The target was a YafQ family toxin from a Helicobacter type II toxin-antitoxin system.

Target sequence: MRELEYKKSFFKDAQVLAKNGFDLTILNPLLDKLRSGEALESKYKDHQLQGKLKDYREFHLKGDILVLYKITDTMLTLCAIDNHNNLFKRFSK

Starting nanobody, numbered sequentially along the chain: QVQLQESGGGLVQPGGSLRLSCAASGSIGIIIVMGWYRQTPGNQRELVATINSDGITNYADSLKGRFTISRENAENTVYLQMNSLKPEDTAIYYCKYLLMISPDLFRNYWGQGTQVTVSS

All structures and binding effects described here were predicted by computation, and none was measured.

The first mutant changed the binder's isoleucine 30 to aspartate and asparagine 108 to aspartate, and was predicted to bind more weakly than the starting design, which remained the reference. Ile30, in CDR1, had rested against the target's Phe11, while Asn108, in CDR3, only grazed its Thr25. The mutant could not be placed reliably, but a charged side chain seemed a poor partner for the Phe11 ring.

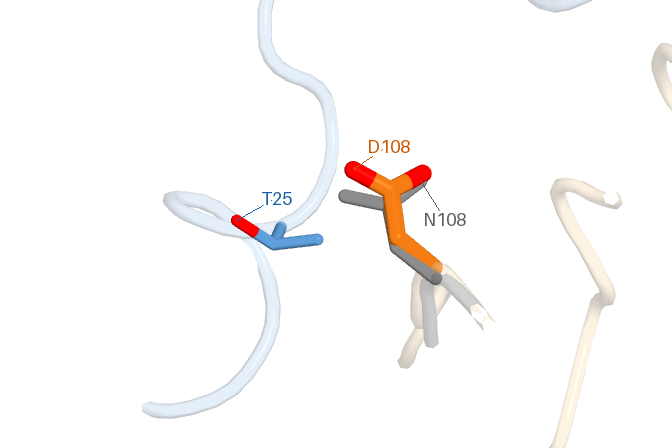
Asparagine 108 to aspartate near target Thr25, overlaid on the reference pose, with the old side chain gray, the new one orange and target residues blue. Throughout, dashed lines are the polar contacts of just the one model drawn; some don't hold up in repeat predictions, and the text doesn't count them.

Changing isoleucine 32 to tyrosine, also in CDR1, gave a far poorer predicted binder. Ile32 had packed against Phe11 and Gln15 on a target helix, and with tyrosine no dependable pose emerged. The long, rigid ring was probably too large for a spot that suited a compact aliphatic side chain.

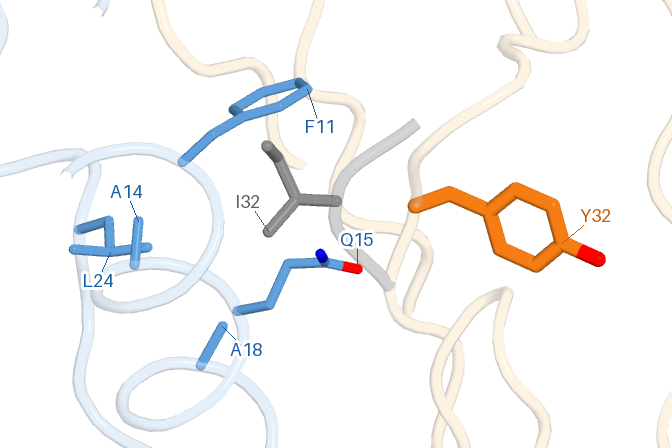
Isoleucine 32 to tyrosine among target Phe11, Ala14, Gln15 and Ala18.

With isoleucine 32 to histidine and phenylalanine 106 to tyrosine, the nanobody was expected to be a much weaker binder. In the reference, Phe106 of CDR3 lay against the target's Leu24 and Thr25 and made a backbone hydrogen bond to Asn28. Both substitutions put polar groups at hydrophobic contacts, a plausible cost, although the mutant's position on the target was uncertain.

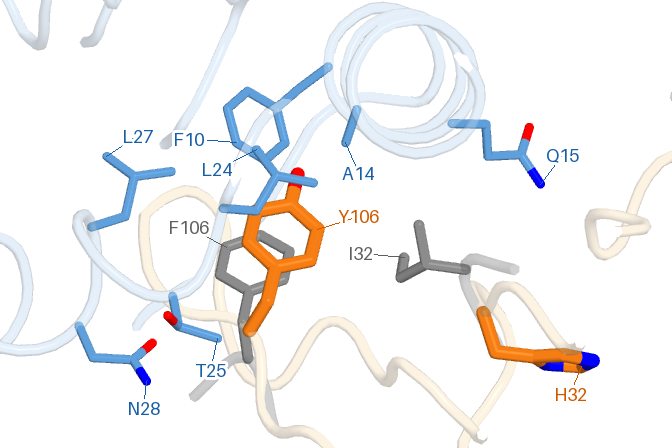
Isoleucine 32 to histidine and phenylalanine 106 to tyrosine, overlaid on the reference pose near target Gln15, Leu24 and Asn28.

Pairing methionine 100 to aspartate with proline 103 to aspartate was predicted to be severely damaging. These CDR3 residues had faced a target strand, with Met100 against Tyr6 and Pro103 brushing Leu4. No trustworthy complex formed in the model. Carboxylates are costly to pull out of water onto such a surface, and losing proline may also have loosened the loop.

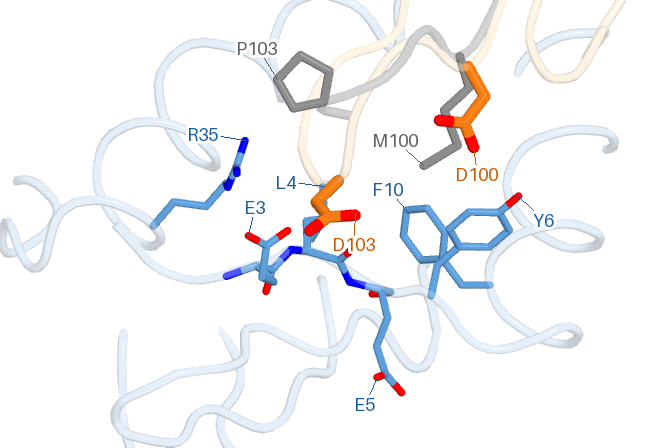
Methionine 100 and proline 103 each changed to aspartate, overlaid on the reference pose near target Leu4 and Tyr6.

Methionine 100 to leucine, on its own, was predicted to be advantageous, and this mutant became the reference. Leu100 kept the contact with the target's Tyr6 and also reached Phe11. Leucine is branched and less flexible than methionine, which may have let it settle against both aromatic rings while giving up less freedom.

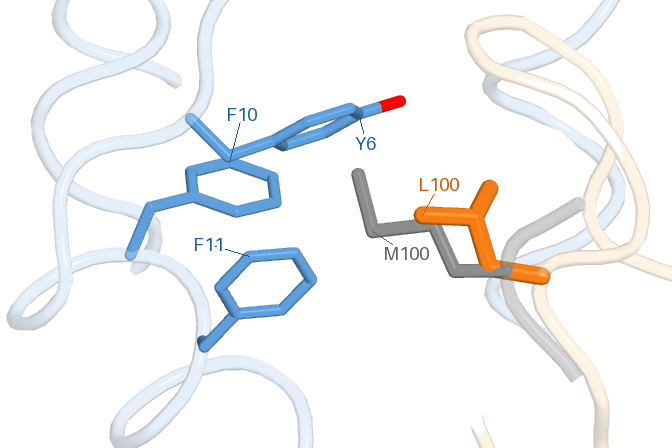
Methionine 100 to leucine beside target Tyr6, Phe10 and Phe11.

A mutant carrying isoleucine 56 to tryptophan and asparagine 108 to leucine was predicted to bind far more weakly. Ile56, in CDR2, had leaned on the target's Lys19, and Asn108 had lightly touched its Asp23 and Thr25. The new contacts were unresolved, so crowding by tryptophan and the loss of a polar edge residue both remained possible causes.

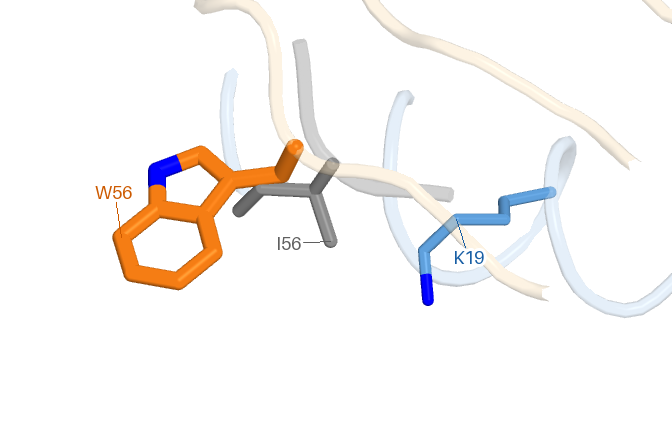
Isoleucine 56 to tryptophan beside target Lys19.

Threonine 57 to glutamate, together with leucine 100 to isoleucine, made a much poorer predicted binder. Thr57 had only skimmed the target's Lys19, whereas Leu100 had engaged Tyr6 and Phe11. Isoleucine branches closer to the backbone and might have fitted those rings badly, but without a reliable pose the glutamate could equally have been responsible.

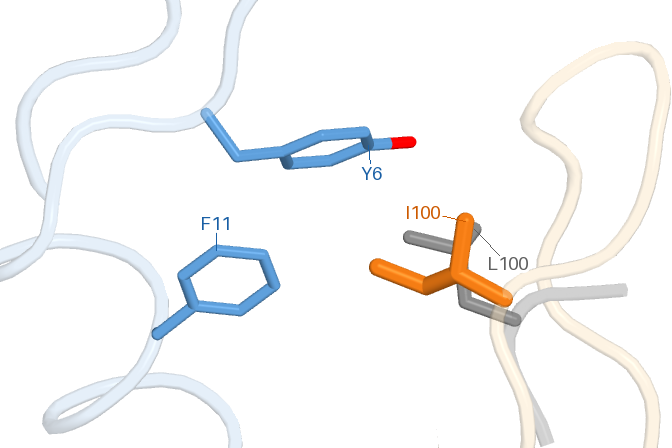
Leucine 100 to isoleucine beside target Tyr6 and Phe11.

The CDR3 substitutions leucine 98 to phenylalanine and aspartate 104 to glutamate were predicted to be highly damaging together. Leu98 had packed against target Leu24, and Asp104 had formed a salt bridge with target Arg35, close to the like-charged Asp32. The model gave no clear placement. Each substitution kept the general chemistry but added size, suggesting limited room at one site or both.

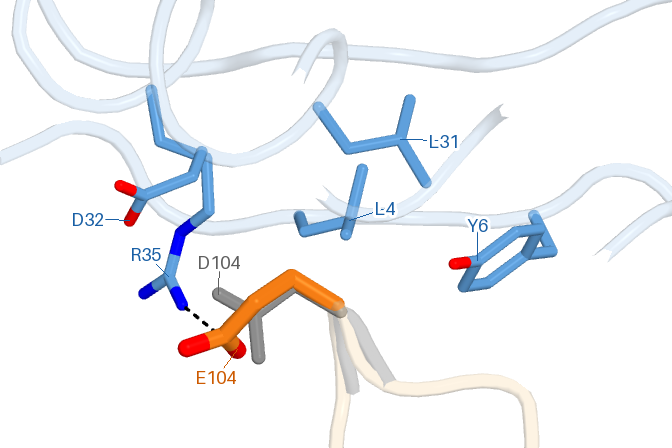
Aspartate 104 to glutamate near target Leu31, Asp32 and Arg35.

Combining isoleucine 32 to tyrosine with asparagine 52 to histidine was expected to yield a far weaker binder. Both original residues had contacted the target's Gln15, and the mutant lacked a convincing pose. Tyr32 had already been very unfavorable alone, so the result said little about histidine.

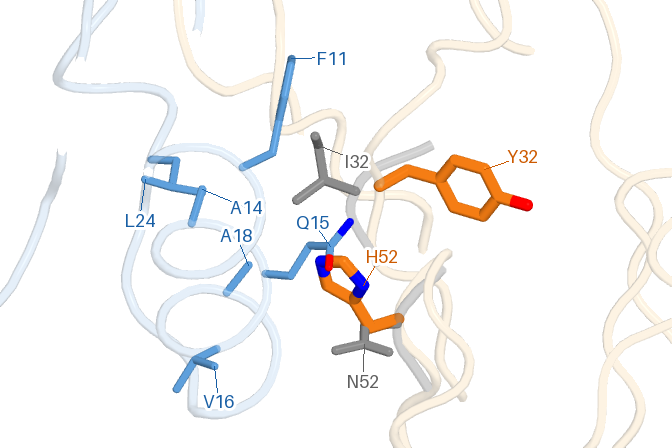
Isoleucine 32 to tyrosine and asparagine 52 to histidine, overlaid on the reference pose near target Phe11 and Gln15.

After the substitutions threonine 50 to isoleucine and phenylalanine 106 to tyrosine, the nanobody was predicted to bind much more weakly. Thr50, in CDR2, had hydrogen bonded to the backbone of target Lys19, whereas Ile50 could only pack against that residue. Tyr106 kept the phenylalanine's contacts and added a hydrogen bond to target Tyr6. That gain apparently did not repay the lost bond, the cost of burying a hydroxyl, or both.

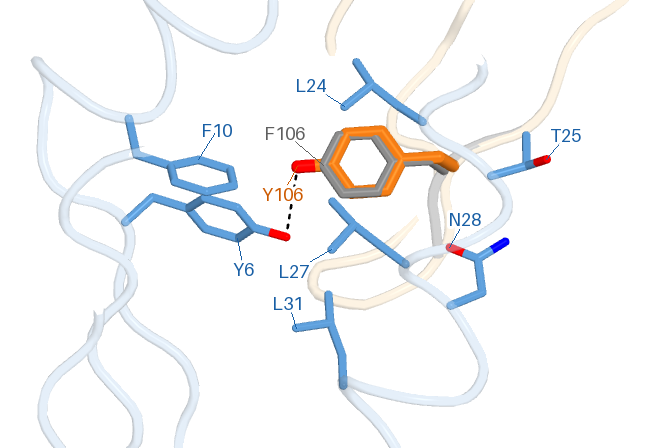
Phenylalanine 106 to tyrosine among target Tyr6, Leu24, Thr25, Leu27 and Asn28.

Asparagine 58 to proline, along with leucine 100 to tyrosine, produced a far poorer predicted binder. Asn58, in CDR2, had lain against the target's Lys19, and Leu100 against its Tyr6 and Phe11. The binding mode became uncertain. Proline could have strained the backbone, while tyrosine could have crowded the two target rings.

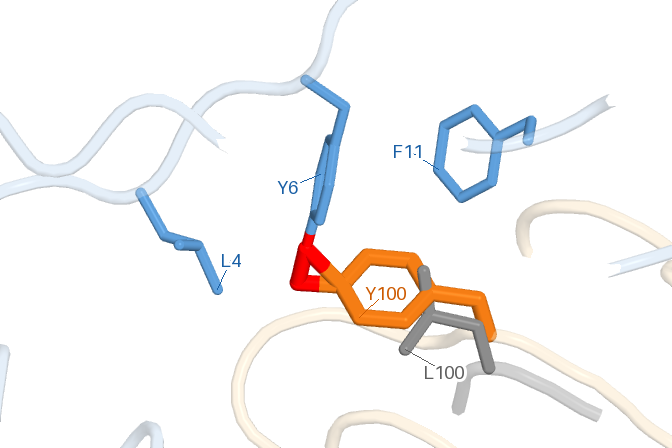
Leucine 100 to tyrosine near target Leu4, Tyr6 and Phe11.

At the same positions, asparagine 58 to leucine and leucine 100 to isoleucine were predicted to be strongly damaging. The contacts with target Lys19, Tyr6 and Phe11 could no longer be assigned with confidence. Both mutants containing Ile100 had now fared badly, hinting that shape mattered as well as hydrophobicity, though neither isolated that substitution.

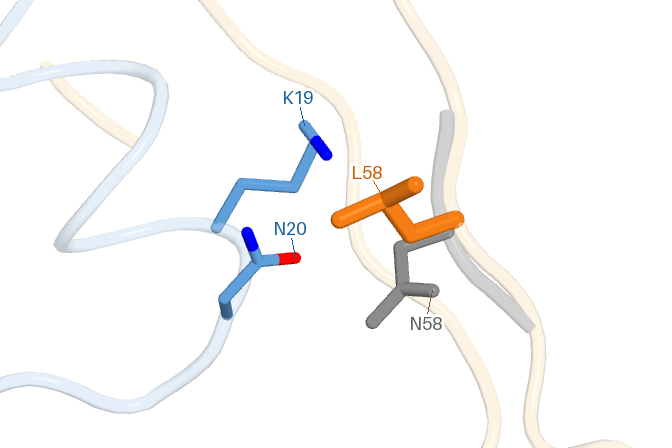
Asparagine 58 to leucine, overlaid on the reference pose near target Lys19 and Asn20.

The mutant with isoleucine 32 to tyrosine and leucine 98 to alanine was expected to be a much weaker binder. It had no well-defined pose. Alanine was probably too short to reach the target's Leu24 as Leu98 had, but Tyr32 alone could have accounted for the drop.

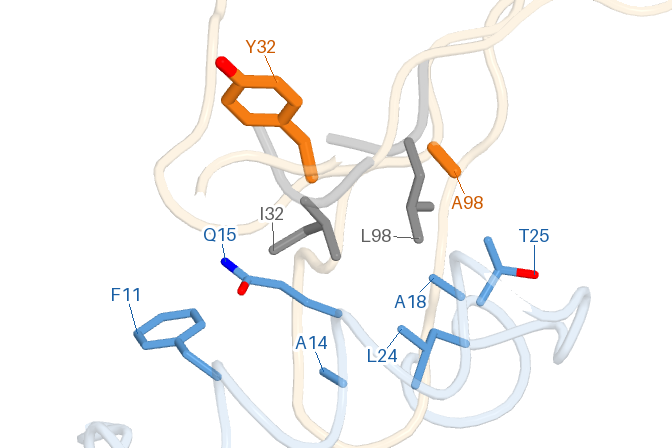
Isoleucine 32 to tyrosine and leucine 98 to alanine, overlaid on the reference pose near target Phe11, Gln15 and Leu24.

With isoleucine 30 to serine and valine 33 to isoleucine, both in CDR1, the nanobody was predicted to bind more tightly and became the reference, retaining Leu100. Ser30 still touched the target's Phe11 and added a hydrogen bond to its Tyr6. Ile33 met target Ala18 and Lys19 as valine had, perhaps filling the space better with its extra carbon. Either substitution could have supplied the gain, which came even though Leu100 lost contact with Phe11.

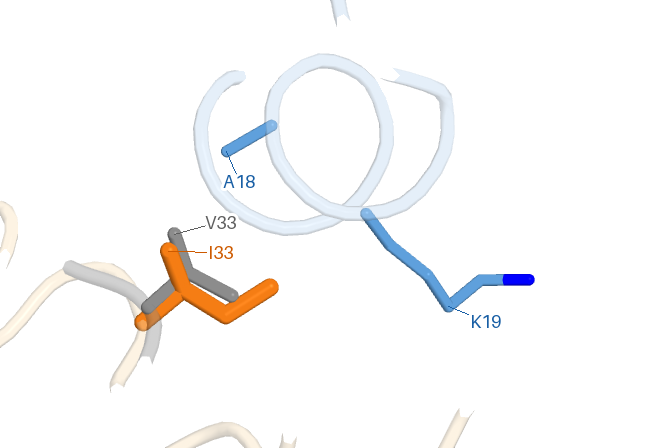
Valine 33 to isoleucine beside target Ala18 and Lys19.

Changing leucine 105 to isoleucine and phenylalanine 106 to methionine gave a poorer predicted binder. Leu105 had rested on target Asn28, and Phe106 on Phe10, Leu24, Thr25 and Leu27. The mutant adopted a different pose, with Ile105 against target Glu5 and Lys7, and Met106 against Lys8 and Phe11 while forming a main-chain hydrogen bond with Tyr6. The shift suggested that the original pair helped hold CDR3 in place.

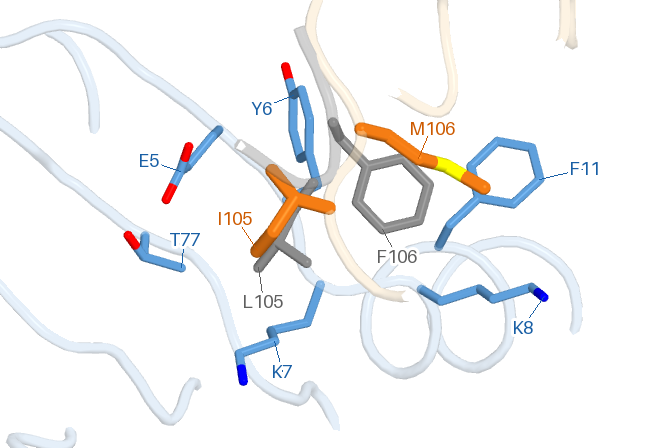
Leucine 105 to isoleucine and phenylalanine 106 to methionine near target Glu5, Tyr6, Lys7 and Lys8, with the old binder overlaid on the new pose.

Aspartate 54 to glutamine plus phenylalanine 106 to tyrosine was predicted to be very damaging. Asp54, in CDR2, had formed a salt bridge with target Lys12 that neutral glutamine could not reproduce. The mutant's pose was unreliable. All three mutants with Tyr106 had fallen far behind, casting suspicion on the hydroxyl, although it always came with another substitution.

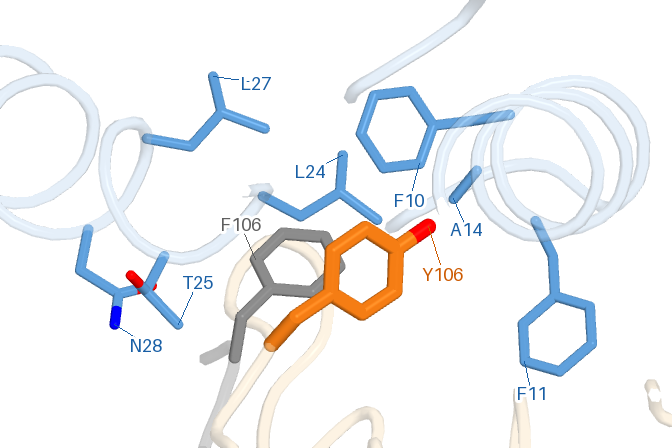
Phenylalanine 106 to tyrosine, overlaid on the reference pose near target Phe10, Leu24, Leu27 and Asn28.

A CDR2 mutant, serine 53 to glycine with asparagine 58 to aspartate, was predicted to bind more weakly. Glycine gave up the serine's hydrogen bond to target Gln15, and Asp58 packed against target Lys19 without forming a salt bridge. Elsewhere, Leu100 regained the target's Phe11, and Asp104 gained packing and a backbone hydrogen bond with its Tyr6. Losing the Gln15 bond may have outweighed these additions.

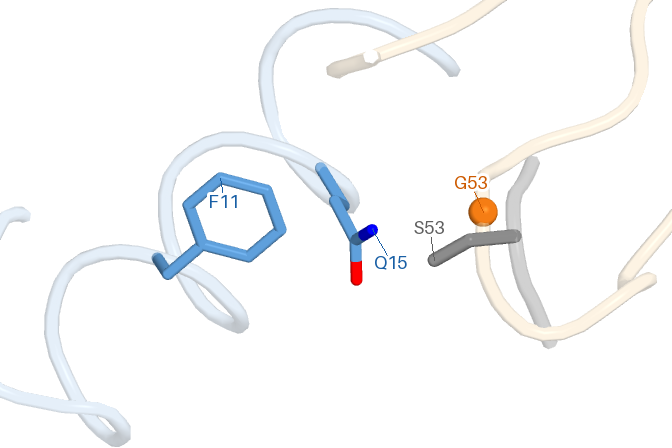
Serine 53 to glycine near target Phe11 and Gln15.

Serine 30 to tryptophan and asparagine 52 to methionine were together expected to make a weaker binder. Trp30 made no lasting contact, forfeiting the serine's interactions with target Tyr6 and Phe11. Met52 extended beyond target Gln15 to Val16 and Lys19, but this broader contact did not translate into an overall gain.

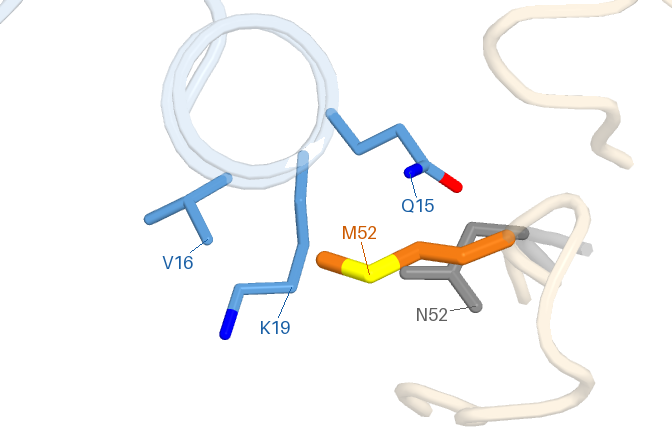
Asparagine 52 to methionine beside target Gln15, Val16 and Lys19.

Serine 30 to isoleucine, combined with asparagine 52 to serine, gave a better predicted binder and a new reference. The restored Ile30 only brushed target Phe11 and lacked the hydrogen bond to Tyr6, while the smaller Ser52 stayed against Gln15. Leu100 recovered its contact with Phe11, and Asp54 lost its salt bridge to target Lys12. These mixed changes did not clearly explain the improvement.

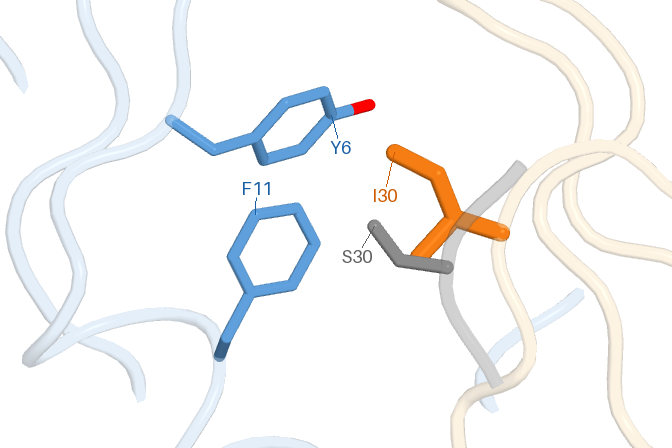
Serine 30 to isoleucine near target Tyr6 and Phe11.

That mutant was the best of the series and was predicted to bind far more tightly than the starting design. It differed from the start by valine 33 to isoleucine, asparagine 52 to serine and methionine 100 to leucine, and its complex was modelled with confidence.

Final sequence: QVQLQESGGGLVQPGGSLRLSCAASGSIGIIIIMGWYRQTPGNQRELVATISSDGITNYADSLKGRFTISRENAENTVYLQMNSLKPEDTAIYYCKYLLLISPDLFRNYWGQGTQVTVSS

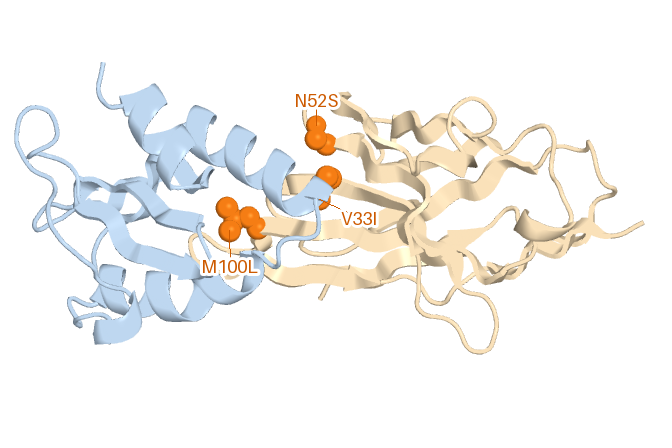
The final complex, with the target pale blue, the binder pale orange and side chains that differ from the start as orange spheres.

Overall, the predictions favored closely fitted hydrophobic side chains: Ile32 against the target's Phe11, Ala14 and Gln15, Ile33 against Ala18 and Lys19, Leu98 against Leu24, and Leu100 against Tyr6 and Phe11. The binder's Phe106 spanned target Tyr6, Leu24, Thr25 and Leu27, supported by Pro103 on Leu4 and Leu105 on Asn28. Small polar binder residues completed the interface, with Ser52 and Ser53 at Gln15, Asn58 at Lys19, and Asp104 paired with Arg35. Position 30 accepted isoleucine or serine, and the best design did without the Asp54 salt bridge.

The clearest preferences, each tested alone, were for leucine over methionine at position 100 and isoleucine over tyrosine at 32. Less directly, the paired substitutions argued against aspartate, isoleucine or tyrosine at 100, tyrosine or methionine at 106, a change of size at 98, and aspartate or tryptophan at 30. On this target, the predictions favored modest adjustments of shape over added rings or new charges.